Reading the interface of a minibinder against SlyA

The binder covers a largely helical surface of SlyA, a transcriptional regulator from Burkholderiales. One part of this surface offers small nonpolar and aromatic side chains, and another mixes leucines with acidic residues. All structures and outcomes here come from computation, and none has been measured in the laboratory.

Target sequence: MKRSLDNRLGFLVADITRRYGVLYDQRAKAEIELTRAQSRLLVYLTAYGEMRQTDLATLADVTPMTVARMLDRMEAAGWVVRQADPTDRRAFKVSITDKADGRLEAALALGDELSAQITEGFSREEVDTLLQMLQRIRANLAGCNP

Starting binder, 64 residues: SARERRERLLEILAELVRERVIEGIRLDEDYAARVVREAEEAVKDDPASYREWRRLTLVLYHGP

Modelled complex:
Amino acid sequence: MKRSLDNRLGFLVADITRRYGVLYDQRAKAEIELTRAQSRLLVYLTAYGEMRQTDLATLADVTPMTVARMLDRMEAAGWVVRQADPTDRRAFKVSITDKADGRLEAALALGDELSAQITEGFSREEVDTLLQMLQRIRANLAGCNP
Amino acid sequence: SARERRERLLEILAELVRERVIEGIRLDEDYAARVVREAEEAVKDDPASYREWRRLTLVLYHGP
Repeated sequence: MKRSLDNRLGFLVADITRRYGVLYDQRAKAEIELTRAQSRLLVYLTAYGEMRQTDLATLADVTPMTVARMLDRMEAAGWVVRQADPTDRRAFKVSITDKADGRLEAALALGDELSAQITEGFSREEVDTLLQMLQRIRANLAGCNP
Repeated sequence: SARERRERLLEILAELVRERVIEGIRLDEDYAARVVREAEEAVKDDPASYREWRRLTLVLYHGP
């Protein structure tokens, strides 16, 4: 058990993140054959549209090699397509396909279910307050200029 | 034109998705619902735009 109260918030945030990810991936593997990381890529491609593969790696905060391996698997499954960038033949542009729609929907439904599970017993007002406080913490962390 | 309206409304919807899901900004729920409805009306006769609208709307309300 950690003794330091000045680090309790940081430890708690890190531990929740790890446990949520493990739970999500275990459920997703059994039910939808997607990882949380792959689900995030589908969300980014939905929100931003067609993207350069390197921009997707930057947005997801992963190495170019990691995103390439993930996209190899997702392309083999038919959920994304990659095309050479006509302005730079070494670059690829990535798009989500209609075949991914069922997987995207299932991944989001799982996220909804897990969110309800981990906030069991909270009122709606408590969940709203929690989200607002987490957003304020995120904003404080972003206070360091890029 | 109808094409320009579809494109503009889809871009506004995509911006809402990016704000809520990526940037973590709290939405004005009434405004978001209006944008979703207006975008649907603009795209319902164009299958490709309708699929994009559906994905964006799904992520907007059920994003991780």

The binder's first helix sets Val17, Arg18 and Ile22 against the target's stretch from Tyr44 to Tyr48. Its third helix and tail run along target Thr46 and the stretch from Ile96 to Asp112. Mutations always refer to the binder, and each variant is built on and compared with the running best, initially the starting design.

What do V21R, R54T and P64A do together? Binder Val21 grazes target Val43, Arg54 forms a salt bridge with target Glu105, and the terminal Pro64 rests on Val43.

Result: The modelled interface deteriorates sharply, and the binder has no reliable placement. Threonine cannot keep the salt bridge, which may matter, but any of the three mutations could be responsible.

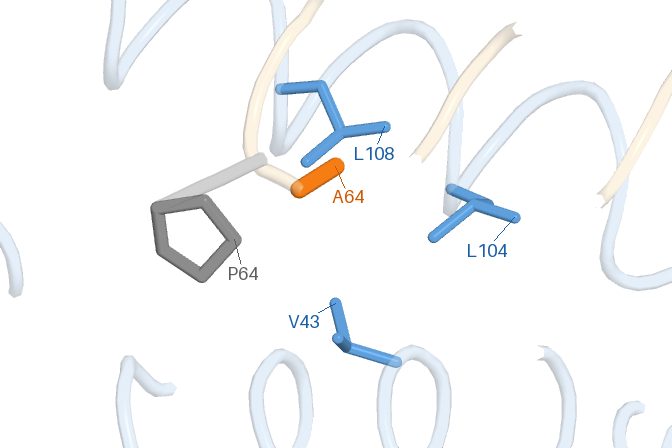
P64A overlaid on the earlier pose near target Val43, Leu104 and Leu108, with the old side chain gray, the new one orange and target residues blue. In every panel, a dashed line is a polar contact in that particular model; the discussion ignores those that don't recur across predictions.

How does a variant with R55Y, H62D and P64R fare? Binder Arg55 lies against target Ile96 and Leu104 and pairs with Asp98 and Asp101. His62 touches target Leu108 and hydrogen-bonds to Asp112, while Pro64 meets Val43.

Result: Predicted affinity is far lower, and the pose is uncertain. Removing a positive charge and adding a negative one beside target aspartates probably both work against the pairing.

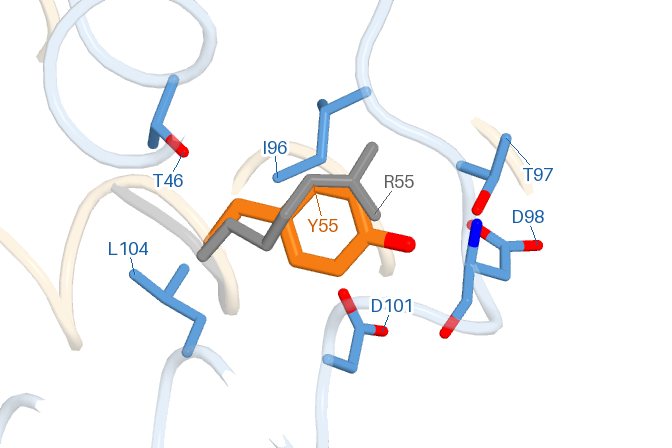
R55Y overlaid on the earlier pose near target Ile96, Asp98, Asp101 and Leu104.

What follows from R51A, L56R and P64F? Binder Arg51 makes a salt bridge with target Asp98, Leu56 leans on target Thr46, and Pro64 on Val43.

Result: The combination is predicted to be very harmful, leaving no dependable pose. It removes a charge partner and puts a charge where leucine packed, either of which could be costly.

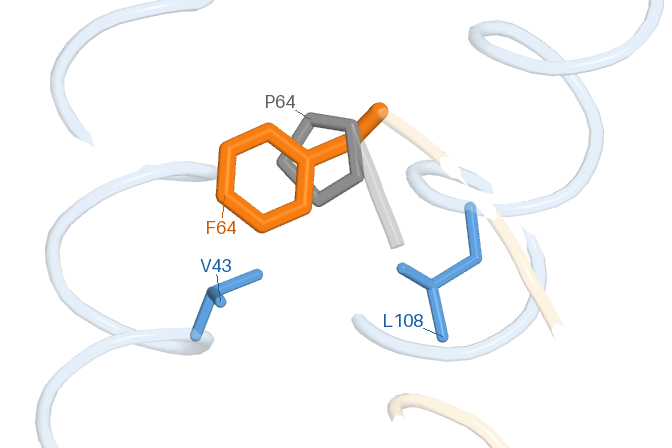
P64F near target Val43 and Leu108.

What about R18M with E23D? Binder Arg18 hydrogen-bonds to the backbone of target Ala47 and lies against Ala47 and Tyr48. Glu23 only brushes target Arg138.

Result: The pair is expected to reduce affinity greatly, and the binder cannot be placed with confidence. Methionine retains a long chain but cannot donate the hydrogen bond, a plausible cause that remains entangled with E23D.

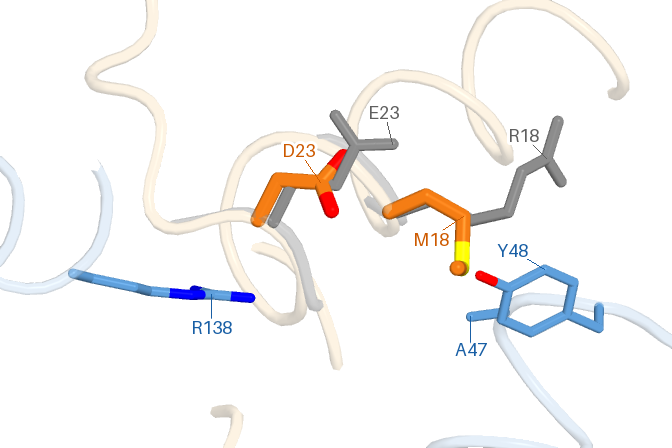
R18M and E23D overlaid on the earlier pose near target Ala47, Tyr48 and Arg138.

How do E19A and I25V affect the design? Neither binder Glu19, in the first helix, nor Ile25, in the following loop, has a steady target contact.

Result: The modelled interface improves, and this variant becomes the running best. The new residues also stay clear of the target, so contacts do not explain the gain. Alanine might favor the helix, but the two effects are not separated.

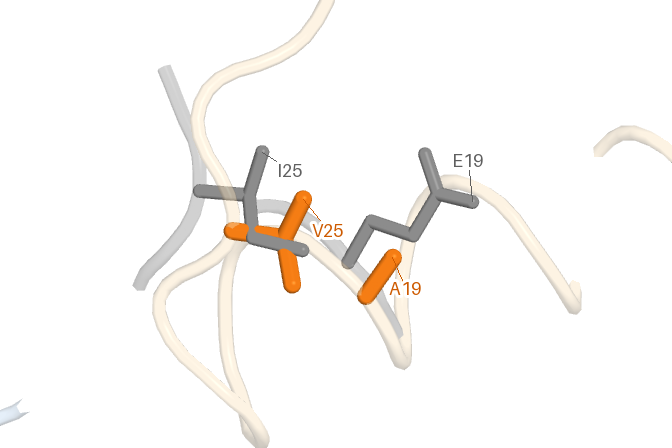
I25V and E19A, with no target residue close enough to be drawn.

What happens with R26L, R51F and R55K? Binder Arg26 skims target Gln132, and Arg51 pairs with target Asp98. Arg55 bridges Asp98 and Asp101 while touching Thr46, Ile96 and Leu104.

Result: Predicted affinity is much lower. Leu26 gains contact with target Gln135 and Ala139, and the backbone of binder Arg20 bonds to target Arg138. However, Phe51 has no steady partner and Lys55 keeps only Asp101, so both salt bridges to Asp98 vanish. Charge alone seems insufficient at 55, where arginine's longer reach and broad guanidinium group serve several neighbors at once.

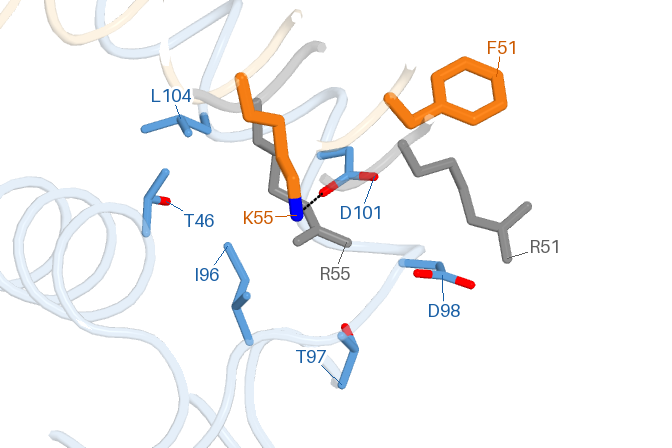
R55K and R51F near target Thr46, Ile96, Asp98, Asp101 and Leu104.

What is the effect of E23D with R54Q? Binder Glu23 lies at the fringe of target Arg138, and Arg54 pairs with target Glu105.

Result: The modelled interface deteriorates badly, with no trustworthy pose. Glutamine, like threonine earlier, lacks the charge that complements Glu105. Yet both variants containing E23D have also fared poorly, so that mutation remains a suspect.

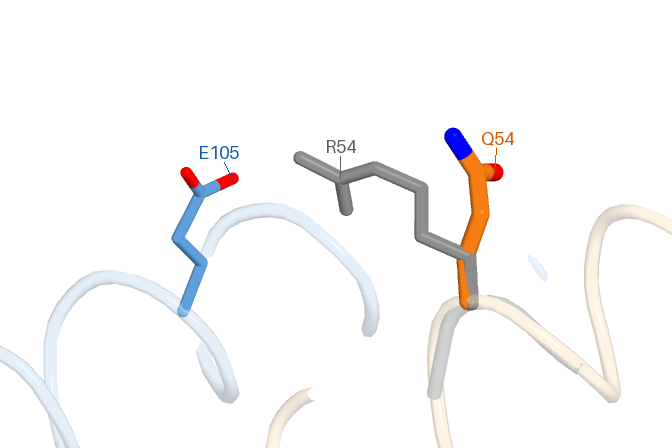
R54Q overlaid on the earlier pose near target Glu105.

Where do R26S, V59F and G63L lead? Binder Val59 sits against target Thr46 and Leu104. The loop residues Arg26 and Gly63 make glancing contact with target Gln132 and Leu108, respectively.

Result: These mutations are predicted to be strongly harmful, and the binder's position is unresolved. Phenylalanine may crowd a space suited to valine, and replacing glycine may restrict the tail's backbone.

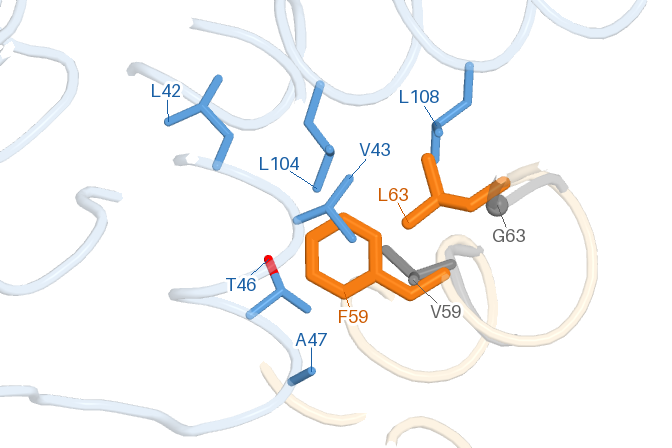
V59F and G63L overlaid on the earlier pose near target Val43, Thr46, Leu104 and Leu108.

How does the design respond to R18V and H62Y? Binder Arg18 engages target Ala47 and Tyr48, and His62 hydrogen-bonds to target Asp112.

Result: Predicted affinity is far lower, and no convincing pose emerges. Valine cannot offer arginine's side-chain hydrogen bond. Tyrosine can donate one, but its greater length may misplace the donor relative to Asp112.

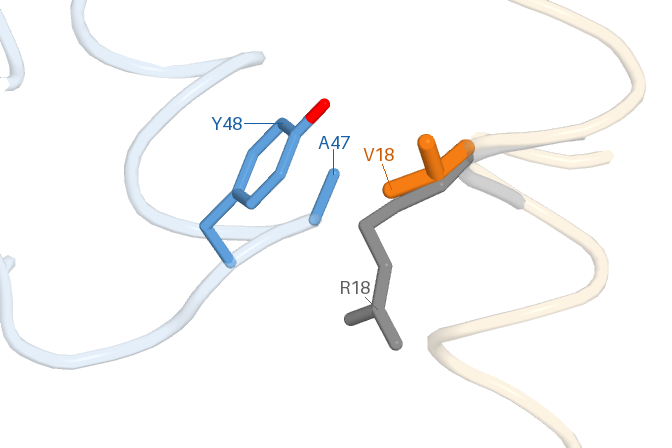
R18V overlaid on the earlier pose near target Ala47 and Tyr48.

What do R18F and R55N bring? Binder Arg18 lies on target Tyr48 and bonds to the Ala47 backbone, while Arg55 spans target Asp98, Asp101 and their nonpolar neighbors.

Result: The pair is expected to reduce affinity severely, with no reliable placement. Phenylalanine could in principle stack on tyrosine but has no side-chain donor, and asparagine is probably too short and lacks the charge to replace Arg55.

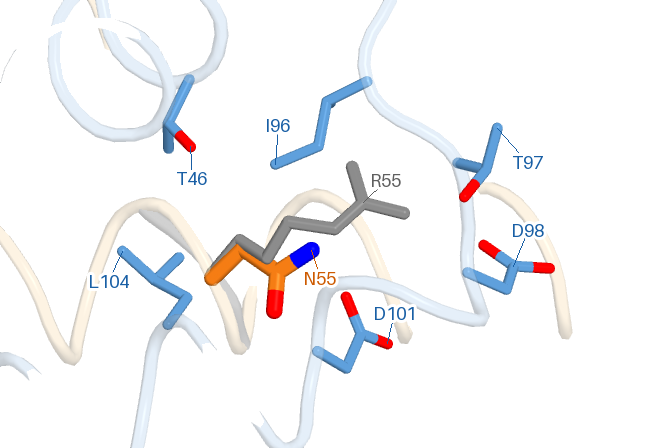
R55N overlaid on the earlier pose near target Ile96, Asp98, Asp101 and Leu104.

How do V17L and L56M compare with the running best? Binder Val17 touches target Ala47, and Leu56 touches target Thr46.

Result: The pair is predicted to be harmless but brings no clear gain, so it is not kept. Leu17 reaches both Thr46 and Ala47, while Met56 only grazes Thr46. These shifts may offset each other, or both sites may simply tolerate similar nonpolar residues.

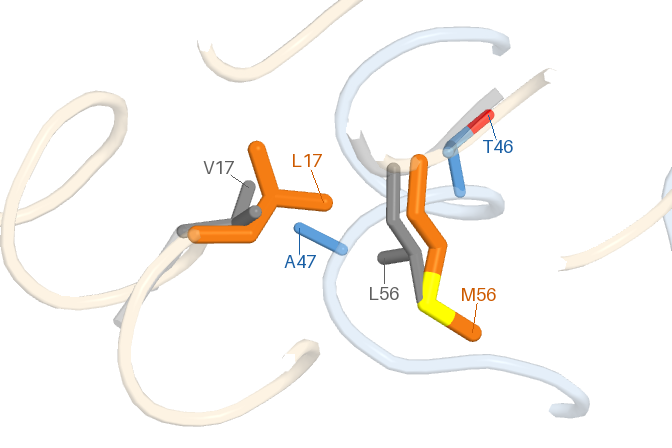
V17L and L56M near target Thr46 and Ala47.

What comes of V25I, A33R and P64V? Binder Val25, which reverts to its starting identity, and Ala33, in the second helix, have no steady target contact. Pro64 rests on target Val43.

Result: Predicted affinity is higher, and all three mutations join the running best. Ile25 and Arg33 have no steady partners, and binder Leu58 loses a contact with target Leu108. Val64 now nestles among target Tyr24, Ser39, Arg40, Ala107 and Leu108, and its backbone hydrogen-bonds to target Arg36. Release from proline's ring may let the tail settle here, making P64V the likeliest contributor, though it is not isolated.

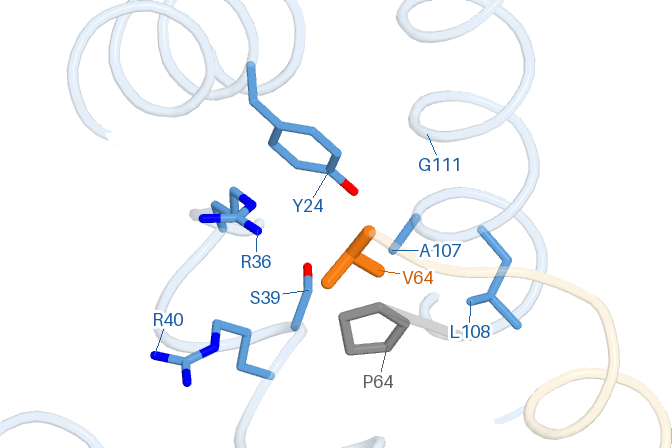
P64V, with the old binder overlaid on the new pose, near target Tyr24, Arg36, Ser39, Arg40, Ala107 and Leu108.

What do E23F, L56A and H62E do? Binder Glu23 brushes target Arg138 and Ala142, Leu56 meets target Thr46, and His62 touches target Leu108 and bonds to Asp112.

Result: The modelled interface deteriorates greatly, and the pose becomes uncertain. Glutamate at 62, like aspartate before it, would be expected to repel Asp112. Alanine at 56 may also leave a gap.

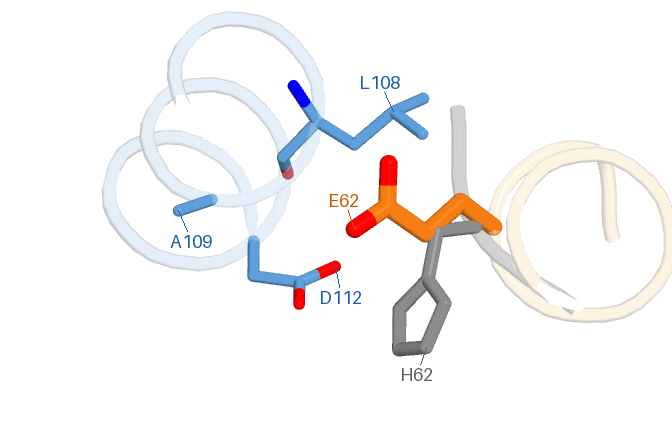
H62E overlaid on the earlier pose near target Leu108, Ala109 and Asp112.

What is the outcome of R18A with R51K? Binder Arg18 contacts target Ala47 and Tyr48, and Arg51 pairs with target Asp98.

Result: Together they are predicted to be very harmful, with no dependable pose. Lysine preserves the charge at 51, so suspicion falls more on alanine, which lacks both the reach and the side-chain donor of Arg18.

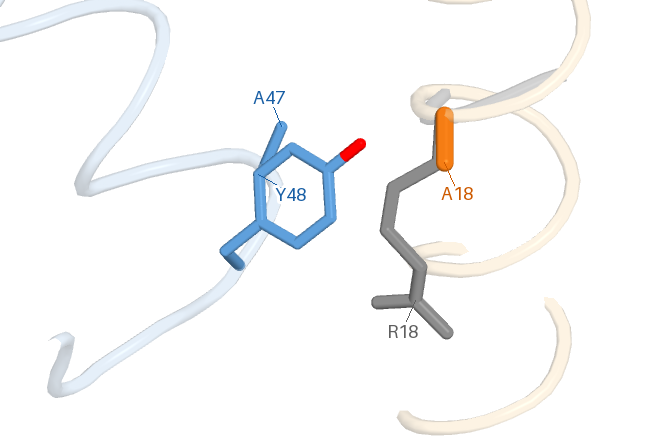
R18A overlaid on the earlier pose near target Ala47 and Tyr48.

How does E52R with V64P fare? Binder Glu52, in the third helix, has no steady target contact. Val64 occupies the site beside target Tyr24 and Arg40 and bonds to Arg36.

Result: The pair is expected to reduce affinity. Arg52 finds no steady partner, and Pro64 falls back to target Val43, giving up valine's contacts. Binder Arg55 regains target Thr46, evidently without compensating. This supports the case for valine at 64, although E52R could contribute.

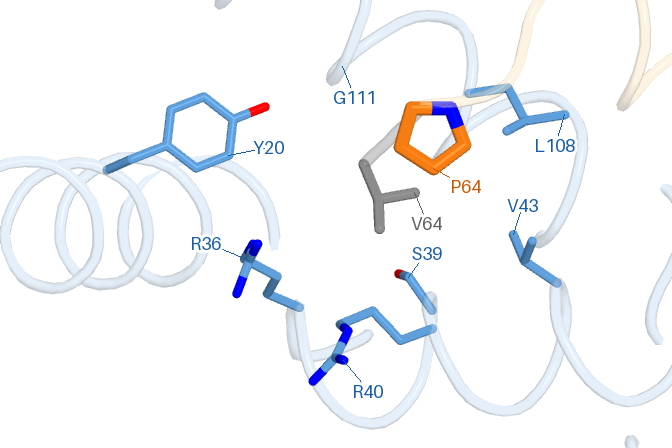
V64P near target Arg36, Ser39, Arg40, Val43 and Leu108.

What follows from I22F and G24D? Binder Ile22 lies against target Tyr44 and Tyr48, and Gly24 skims target Gln135, Arg138 and Ala139.

Result: Predicted affinity is much lower. Phe22 adds target Ala47, and Asp24 forms a salt bridge with target Arg138. Elsewhere, binder Val59, His62 and Val64 lose target Leu104, Leu108 and Tyr24, respectively. The larger side chains may shift the binder, trading packing along the third helix and tail for local gains.

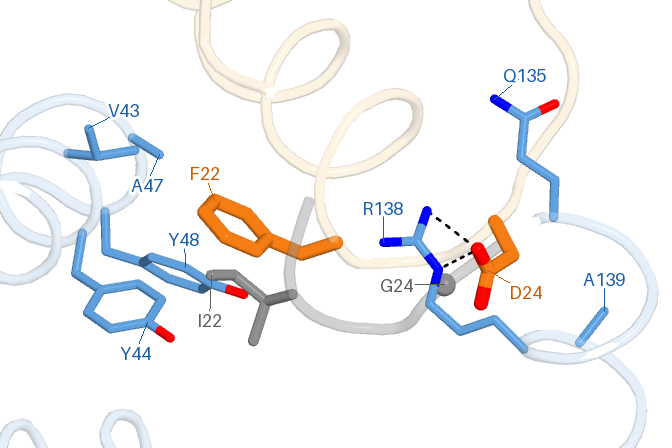
I22F and G24D near target Tyr44, Ala47, Tyr48 and Arg138.

The overall best design differs from the start by E19A, A33R and P64V. Its predicted affinity is far higher, and its interface is modelled with confidence.

Final binder: SARERRERLLEILAELVRARVIEGIRLDEDYARRVVREAEEAVKDDPASYREWRRLTLVLYHGV

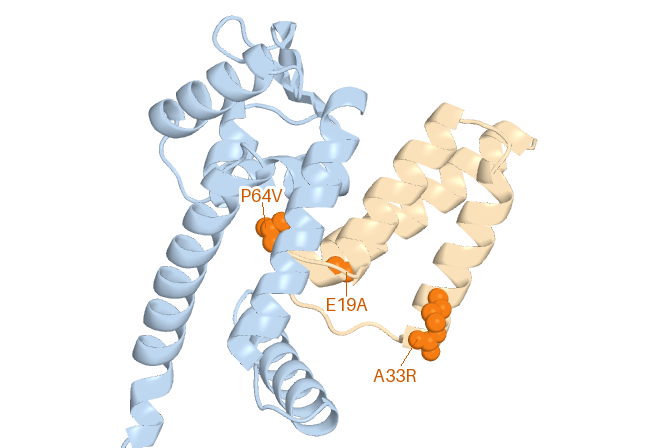
The whole final complex, with the target pale blue, the binder pale orange and side chains that differ from the start as orange spheres.

The predictions favor a binder that meets the target's acidic residues with arginines: Arg51 at Asp98, Arg54 at Glu105, and Arg55 at both Asp98 and Asp101. They also favor Arg18 as a long hydrogen-bond donor to the target's Ala47 backbone, and His62 beside target Asp112. Moderately sized nonpolar side chains suit binder positions 17, 22, 56 and 59, which cover the target from Val43 to Tyr48 and at Leu104. Valine is preferred to proline at 64, where it reaches the site around target Tyr24, Arg40 and Leu108.

The predictions disfavor replacing those arginines, placing an acid at 62, and adding bulk around 22, 24, 59 or 63 at the possible expense of existing packing. Because every variant combines mutations, these preferences are inferences, firmest where several variants agree.